The target was an AbrB/MazE/SpoVT family DNA-binding domain-containing protein from Acetobacteraceae.

Target sequence: MAHNYAKPLTEQVRIERVLSRIPQDWGIRVERVPSQGWKAYLHPPEYDEQEGMFFETLAEALEDIWRKMRR

Starting nanobody, numbered sequentially along the chain: QVQLQESGGGLVQAGGSLRLSCAASGSKKRILEFGWYRQAPGKQRELVAVIIIDNTDYADSVKGRFTISRDNAKNTVYLQMDSLRPEDTAVYYCNAKLKINSPEEYWGQGTQVTVSS

Modelled complex:
């Protein structure tokens, strides 16, 4: 019974983690396009808004663009 | 649309230092990513250092000796090169990207760095 408390990260947890890491003064927007999936945008102040790629899940879309902007 | 102008190259003795500069013009917004690359005769161009916003990364061969930095007010990236070695001899190129996930990138003309033993 106790071992059933260990679970893989859910999409909800992954989204919460990445949102907590993005600085609060950055703009964030997301779009969902039927047949293409999710795309995220990050807008650090004084830079152009950055456009992510399409992913099947929102978590993937947020994680990918955040990772690329941190290198 | 974006133009890059390198400066600061030259001849220096081993163990010495140089500071390269690269001024960007033609962009209304800050440059997202600057990179320094180098190419020695007969070798492939290689990444030396990159800065994305304020996050930096380096090639293993230059870690601890080279420092990339930027001055956003001047739209300029720098490469401070300390403890120079003859194997650092190369043409150094500035690179700029405005957007992730875009193939669009801009290059400077290159500046020669020569390290004498």
């Amino acid at each position: 019974m106790a071992h059933n408390y260990a679970k893989p990260l859910t999409e909800q947890v992954r989204i919460e983690r990445v949102l907590s890491r993005i600085p609060q003064d950055w703009g964030i927007r997301v779009e969902r396009v039927p047949s293409q999936g999710w795309k995220a945008y990050l807008h650090p102040p004084e830079y152009d808004e950055q456009e992510g790629m399409f992913f099947e899940t929102l978590a993937e879309a947020l994680e990918d663009i955040w990772r690329k902007m941190r290198r | 649309q974006v133009q890059l102008q390198e400066s600061g190259g030259g001849l220096v003795q081993a163990g010495g230092s140089l500071r390269l500069s690269c001024a960007a013009s033609g962009s209304k917004k800050r440059i997202l990513e600057f990179g320094w690359y180098r190419q020695a005769p007969g070798k492939q161009r290689e990444l030396v250092a990159v800065i994305i916003i304020d996050n930096t990364d380096y090639a293993d061969s230059v870690k601890g000796r080279f420092t990339i930095s930027r001055d956003n007010a001047k739209n300029t990236v720098y490469l401070q090169m300390d403890s120079l070695r003859p194997e650092d001899t190369a043409v150094y190129y500035c690179n700029a990207k405005l957007k992730i996930n875009s193939p669009e990138e801009y290059w400077g003309q290159g500046t020669q760095v020569t390290v004498s033993s």

Every structure and binding outcome here came from computation, and nothing was measured.

## Step 1: R30→I

With R30→I in the binder's CDR1, predicted binding was unchanged. Isoleucine still lay against target E46 and Y47, but the main-chain hydrogen bond to E46 disappeared. New contacts elsewhere, including a salt bridge from binder K29 to target D48, may have compensated. The starting design remained the reference.

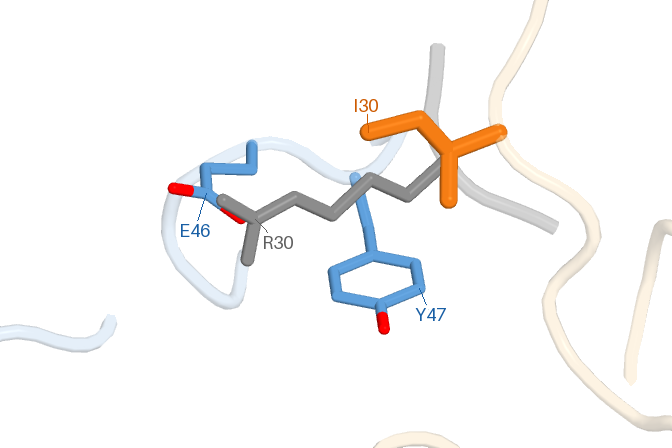
R30→I beside target E46 and Y47, with the old side chain in gray, the new one in orange and target residues in blue. Dashes in these pictures mark polar contacts in a single prediction; the text counts only contacts that most of the models share.

## Step 2: L98→K

The CDR3 swap L98→K was predicted to strengthen binding. Leucine had offered only a backbone hydrogen bond to target Q50. Lysine kept that bond and added a salt bridge to target D48. Placing a positive charge beside this acidic loop probably explains the gain, and the design became the reference.

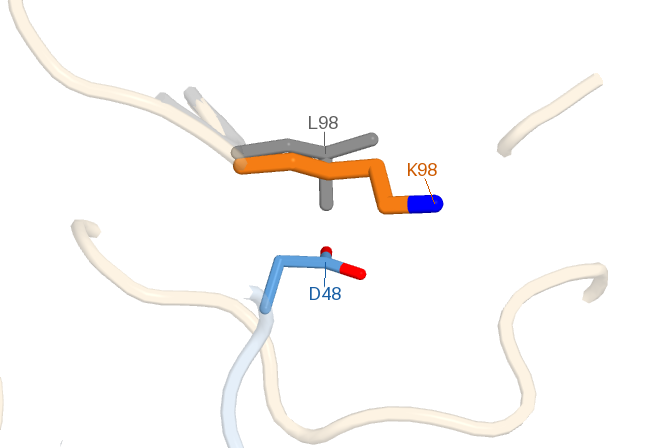
L98→K with target D48.

## Step 3: I52→T and I53→V

A design with I52→T and I53→V in CDR2 was predicted to bind more weakly. I52 had packed against target M69 and R71, which the smaller, polar threonine only grazed. V53 held on to target W26 and Y47 but no longer reached P44. Both swaps removed nonpolar surface, so either could have been responsible. Neither was kept.

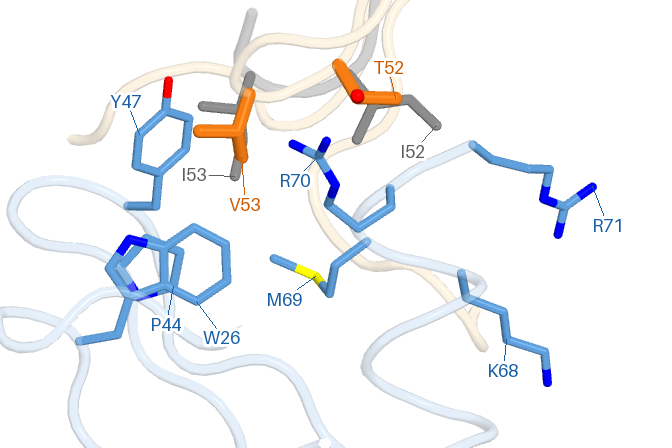
I52→T and I53→V with target W26, P44, Y47, M69, R70 and R71.

## Step 4: I52→L and S102→T

Predicted binding improved with I52→L in CDR2 and S102→T in CDR3. Leucine met the same target residues as isoleucine, M69 and R71, while binder position 102 had no stable contact before or after. Leucine's different branching may have fitted better, but the contacts do not show which swap mattered. Both entered the reference.

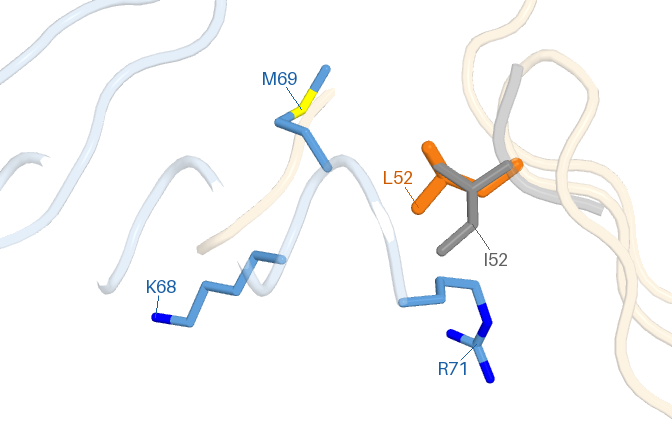
I52→L near target K68, M69 and R71.

## Step 5: N55→H and I100→M

Together, N55→H in CDR2 and I100→M in CDR3 were predicted to weaken binding. Histidine preserved the hydrogen bond to the backbone of target R70 and added packing on R71. Methionine retained isoleucine's partners, target Q50, I65, K68 and M69. However, binder L32 lost target M69 and binder I53 lost target P44, suggesting a looser fit nearby. The reference stayed as it was.

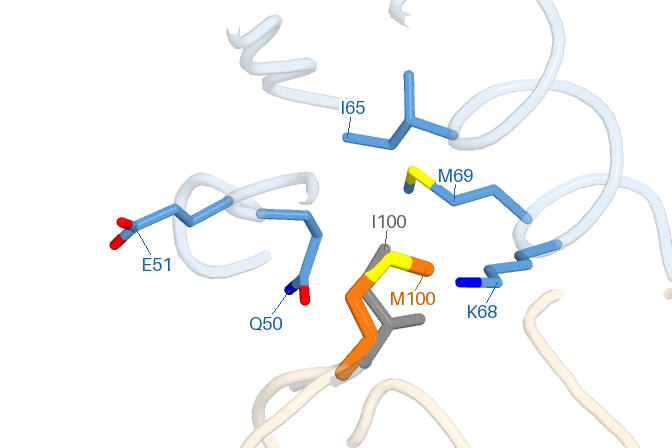
I100→M among target Q50, E51, I65, K68 and M69.

## Step 6: L32→V and I53→M

The combination of L32→V in CDR1 and I53→M in CDR2 was inferior by the score. L32 had spanned target Q50 and M69, whereas the shorter valine touched Y47 and Q50. M53 of the binder kept target W26, P44 and Y47 and extended to M69. That added reach may not have made up for the lost leucine packing, and the pair was dropped.

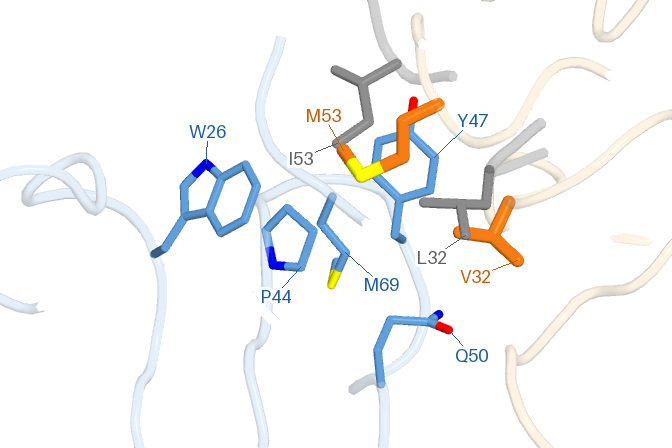
L32→V and I53→M with target W26, P44, Y47, Q50 and M69.

## Step 7: R30→N and N101→T

Predicted binding was reduced by R30→N in CDR1 with N101→T in CDR3. N30 reproduced arginine's contacts with target E46 and Y47. T101 still hydrogen-bonded to the backbone of target E51, but it gave up the hydrogen bond to K68 and the packing on M53 and K68, resting on G52 instead. Losing asparagine's longer amide side chain is the likelier cause, though it was not tested alone. Both swaps were discarded.

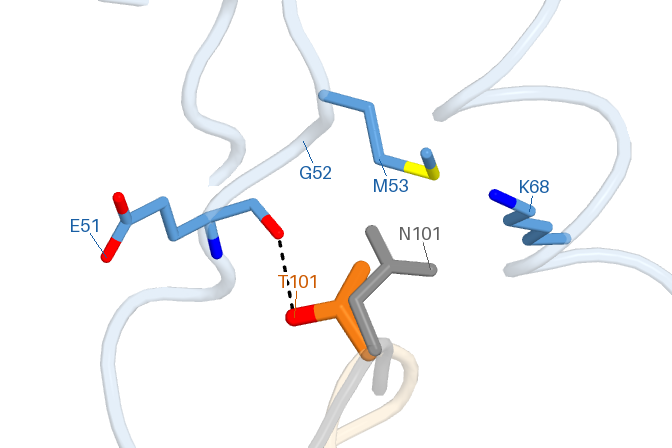
N101→T with target E51, G52, M53 and K68.

## Step 8: E104→I

E104→I in CDR3 left predicted binding about the same. Neither side chain made lasting contact with the target, so exchanging a charge for a hydrophobic group apparently mattered little here. The reference kept E104.

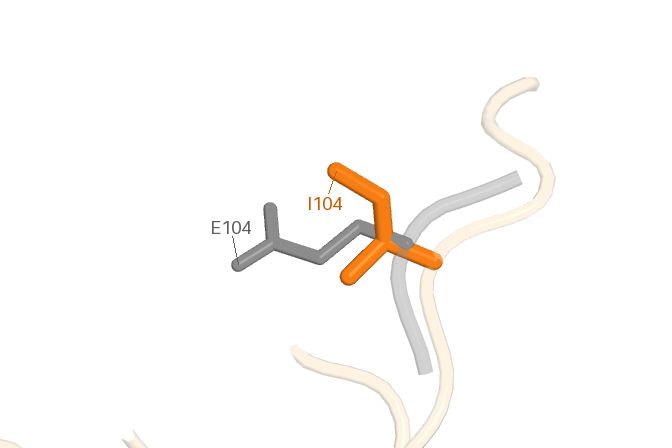
E104→I, with no target residue close enough to be drawn.

## Step 9: R30→K and D54→P

Pairing R30→K in CDR1 with D54→P in CDR2 was predicted to weaken binding greatly. Lysine kept the existing contacts with target E46 and Y47 and even formed a salt bridge to E46. Binder position 54 had no persistent target contact in either form, so the contacts do not explain the drop. Proline restricts the backbone and might have strained CDR2. The design was set aside.

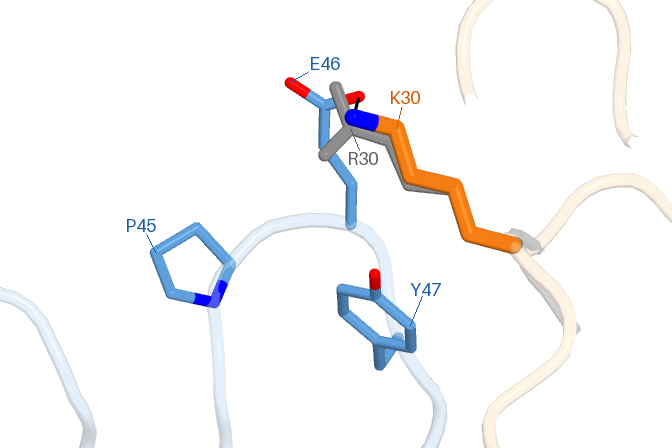
R30→K beside target P45, E46 and Y47.

## Step 10: L32→M and D57→L

The design carrying L32→M in CDR1 and D57→L in CDR2 was far inferior by the score. Methionine added target Y47 to leucine's partners, Q50 and M69, while position 57 stayed out of steady contact. Elsewhere, binder D54 gained a salt bridge to target R70, but binder I100 lost its packing on target K68. The longer side chain at 32 may have disturbed CDR3, although removing the aspartate could also have contributed. Neither swap went forward.

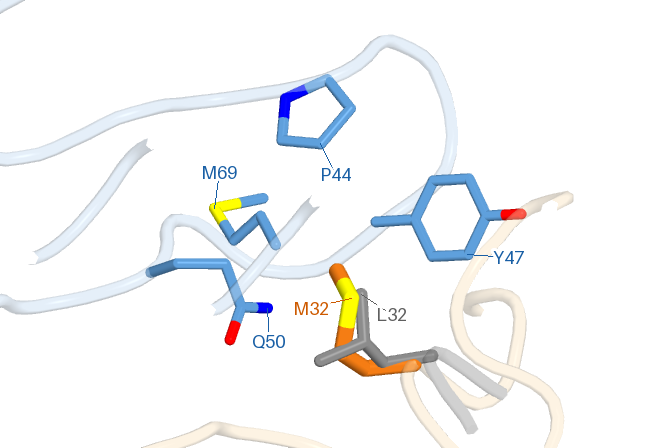
L32→M with target P44, Y47, Q50 and M69.

## Step 11: K29→Y

Predicted binding held level after K29→Y in CDR1. Tyrosine covered target Y47 and D48, as lysine had, and also reached E46. Binder N55 gained a hydrogen bond to target R70. These additions brought no clear benefit, and K29 stayed in the reference.

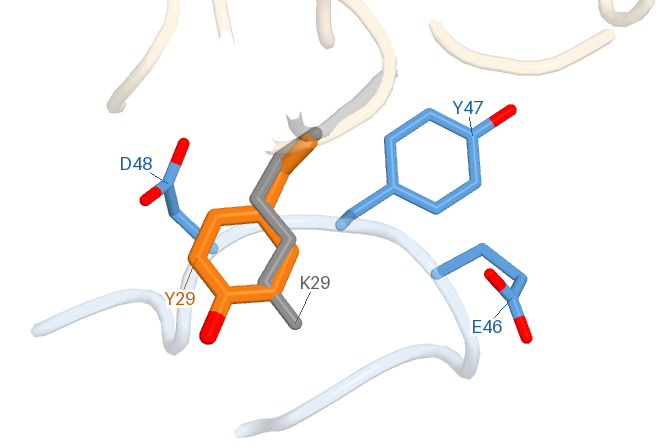
K29→Y against target E46, Y47 and D48.

## Step 12: R30→K and I31→P

With the neighboring CDR1 swaps R30→K and I31→P, the nanobody was predicted to bind more weakly. K30 again added a salt bridge to target E46, and proline, like isoleucine, only brushed target Y47. An altered loop backbone is a possible cause. As in step 9, however, lysine came with a proline, so their effects could not be separated. The pair was not retained.

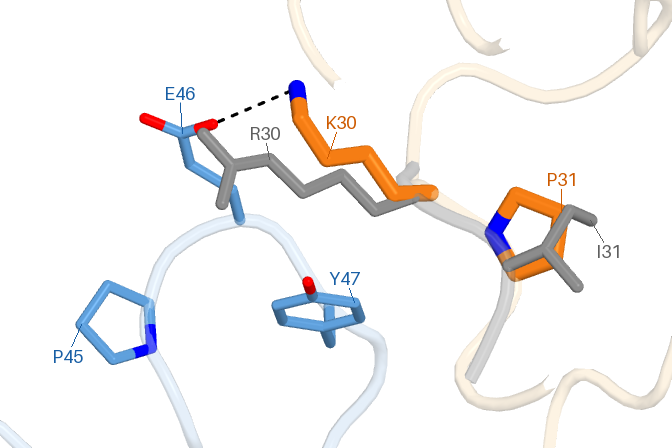
R30→K and I31→P near target P45, E46 and Y47.

## Step 13: K29→W and K98→H

K29→W in CDR1 plus K98→H in CDR3 reduced predicted binding. Tryptophan maintained the packing on target Y47 and D48 and hydrogen-bonded to D48. Histidine, shorter than lysine and mostly uncharged, kept the backbone bond to target Q50 but lost the D48 salt bridge. Binder K99 formed one in its place, apparently without making up the difference. This fits step 2 in favoring K98, and the reference was unaltered.

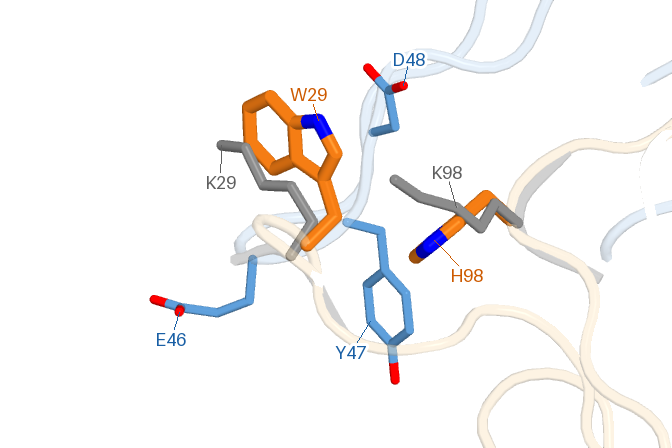
K29→W and K98→H with target E46, Y47 and D48.

## Step 14: I53→M

On its own, I53→M in CDR2 made no appreciable difference to predicted binding. Methionine sat against target W26, P44 and Y47 just as isoleucine did, so this nonpolar patch seemed to accept either. That points to L32→V, alone or in combination, as the source of the loss in step 6. The reference retained I53.

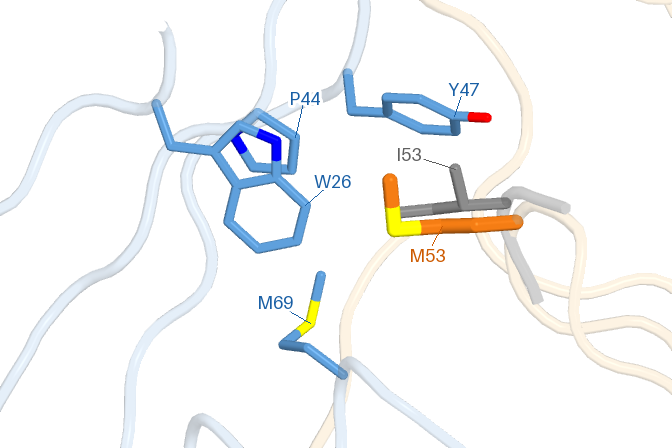
I53→M with target W26, P44, Y47 and M69.

## Step 15: I31→R and I100→L

Predicted binding fell sharply with I31→R in CDR1 and I100→L in CDR3. Beforehand, I31 had been marginally in touch with target Y47, and I100 had nestled among target Q50, I65, K68 and M69. The variant could not be placed reliably on the target, so its contacts are unknown. A shape mismatch at 100 or a disruptive charge at 31 are both conceivable. It was not carried forward.

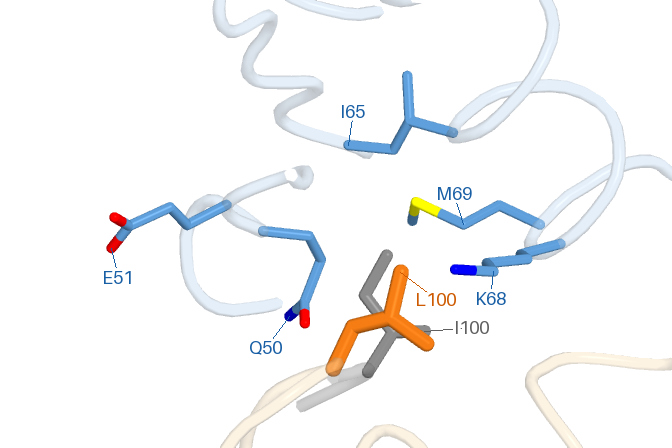
I100→L with target Q50, E51, I65, K68 and M69.

## Step 16: L52→P and D57→F

The CDR2 swaps L52→P and D57→F were predicted to weaken binding. Proline lost leucine's packing on target M69 and scarcely reached R71. Phenylalanine brought position 57 against target R71, but that did not rescue the design. As in step 3, position 52 seemed to need a longer nonpolar side chain. The reference was left alone.

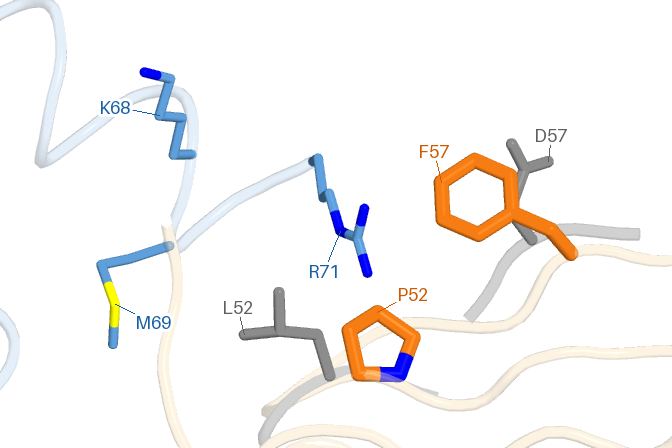
L52→P and D57→F near target K68, M69 and R71.

## Step 17: R30→Y and N55→D

With R30→Y in CDR1 and N55→D in CDR2, the nanobody was predicted to bind more tightly. Tyrosine kept the main-chain bond to target E46 and the packing on E46 and Y47. Aspartate traded a hydrogen bond to the backbone of target R70 for a salt bridge with its side chain, and packed on R71. Binder V50 also met target R71, and framework N72 hydrogen-bonded to target Y47.

An acid suits the target's arginine-rich end, making D55 a plausible contributor, but neither swap was isolated. This design became the reference.

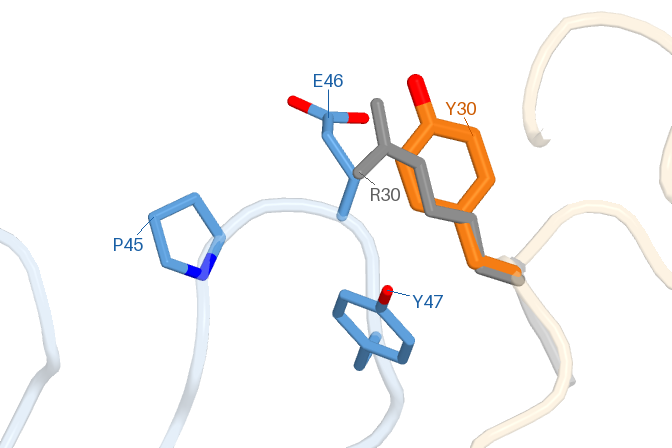
R30→Y beside target P45, E46 and Y47.

## Step 18: Y30→W and E33→D

Predicted binding was essentially unchanged by Y30→W and E33→D in CDR1. Tryptophan matched tyrosine's contacts with target E46 and Y47, and the shorter aspartate preserved glutamate's salt bridge to target R71. Both swaps conserved the local chemistry, and neither was adopted.

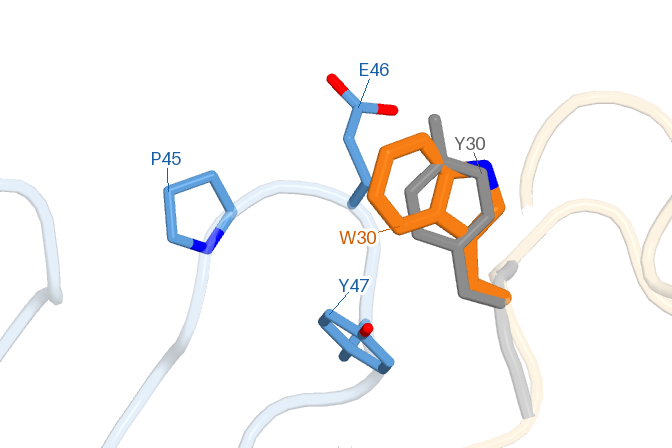
Y30→W beside target P45, E46 and Y47.

## Step 19: L32→Y

The single CDR1 swap L32→Y was predicted to weaken binding severely. Tyrosine still packed on target Q50 and M69 and added a hydrogen bond to the backbone of K68. But binder E33 lost its salt bridge to target R71, and binder I100 came away from target K68. The ring was probably too bulky, displacing useful contacts around it. The reference kept L32.

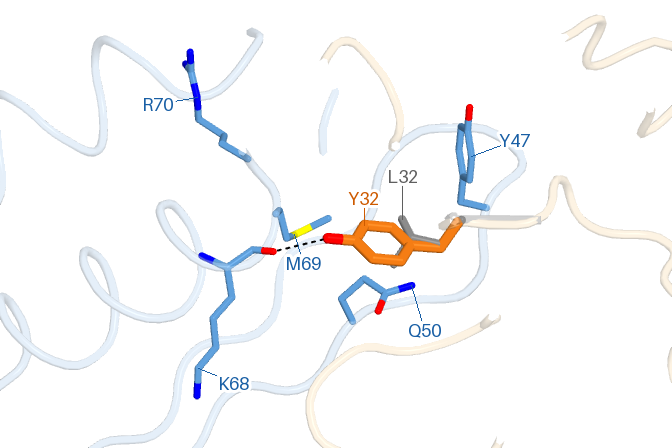
L32→Y among target Y47, Q50, K68, M69 and R70.

## The final design

The best design overall was the reference from step 17, carrying R30→Y, I52→L, N55→D, L98→K and S102→T. It was far superior to the start by the score, and its interface was predicted with confidence.

Final sequence: QVQLQESGGGLVQAGGSLRLSCAASGSKKYILEFGWYRQAPGKQRELVAVILIDDTDYADSVKGRFTISRDNAKNTVYLQMDSLRPEDTAVYYCNAKKKINTPEEYWGQGTQVTVSS

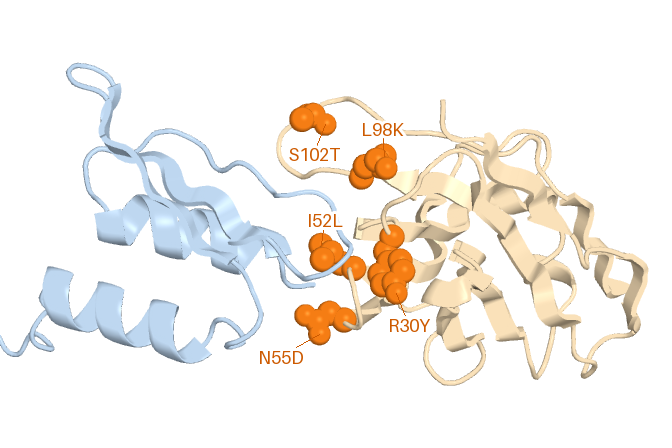
The whole final complex, with the target in pale blue, the binder in pale orange and side chains that differ from the start as orange spheres.

## What this target wants

The predictions favored opposite charges on two parts of the target. Its acidic loop suited a lysine at binder position 98, paired with D48, the only swap that improved predicted binding alone. Its terminal R70 and R71 suited acids: D55, and either glutamate or aspartate at 33.

Between these, the predictions favored closely fitted nonpolar side chains. Binder L32 lay on target Q50 and M69, and L52 on M69 and R71. Isoleucine or methionine at 53 covered target W26, P44 and Y47, while I100 sat among Q50, I65, K68 and M69. Binder N101 supplied hydrogen bonds to target E51 and K68. Binder positions 29 and 30, along target E46 to D48, were more tolerant and accepted aromatic rings, and 104 appeared to matter little.

The predictions argued most clearly against replacing L32, since every design that did so fared worse. Designs that shortened 52 or 101, replaced I100 or K98, or put proline in CDR1 or CDR2 also lost ground, though always with a second swap present. A new hydrogen bond or salt bridge was no guarantee of better predicted binding, especially when neighboring contacts were lost.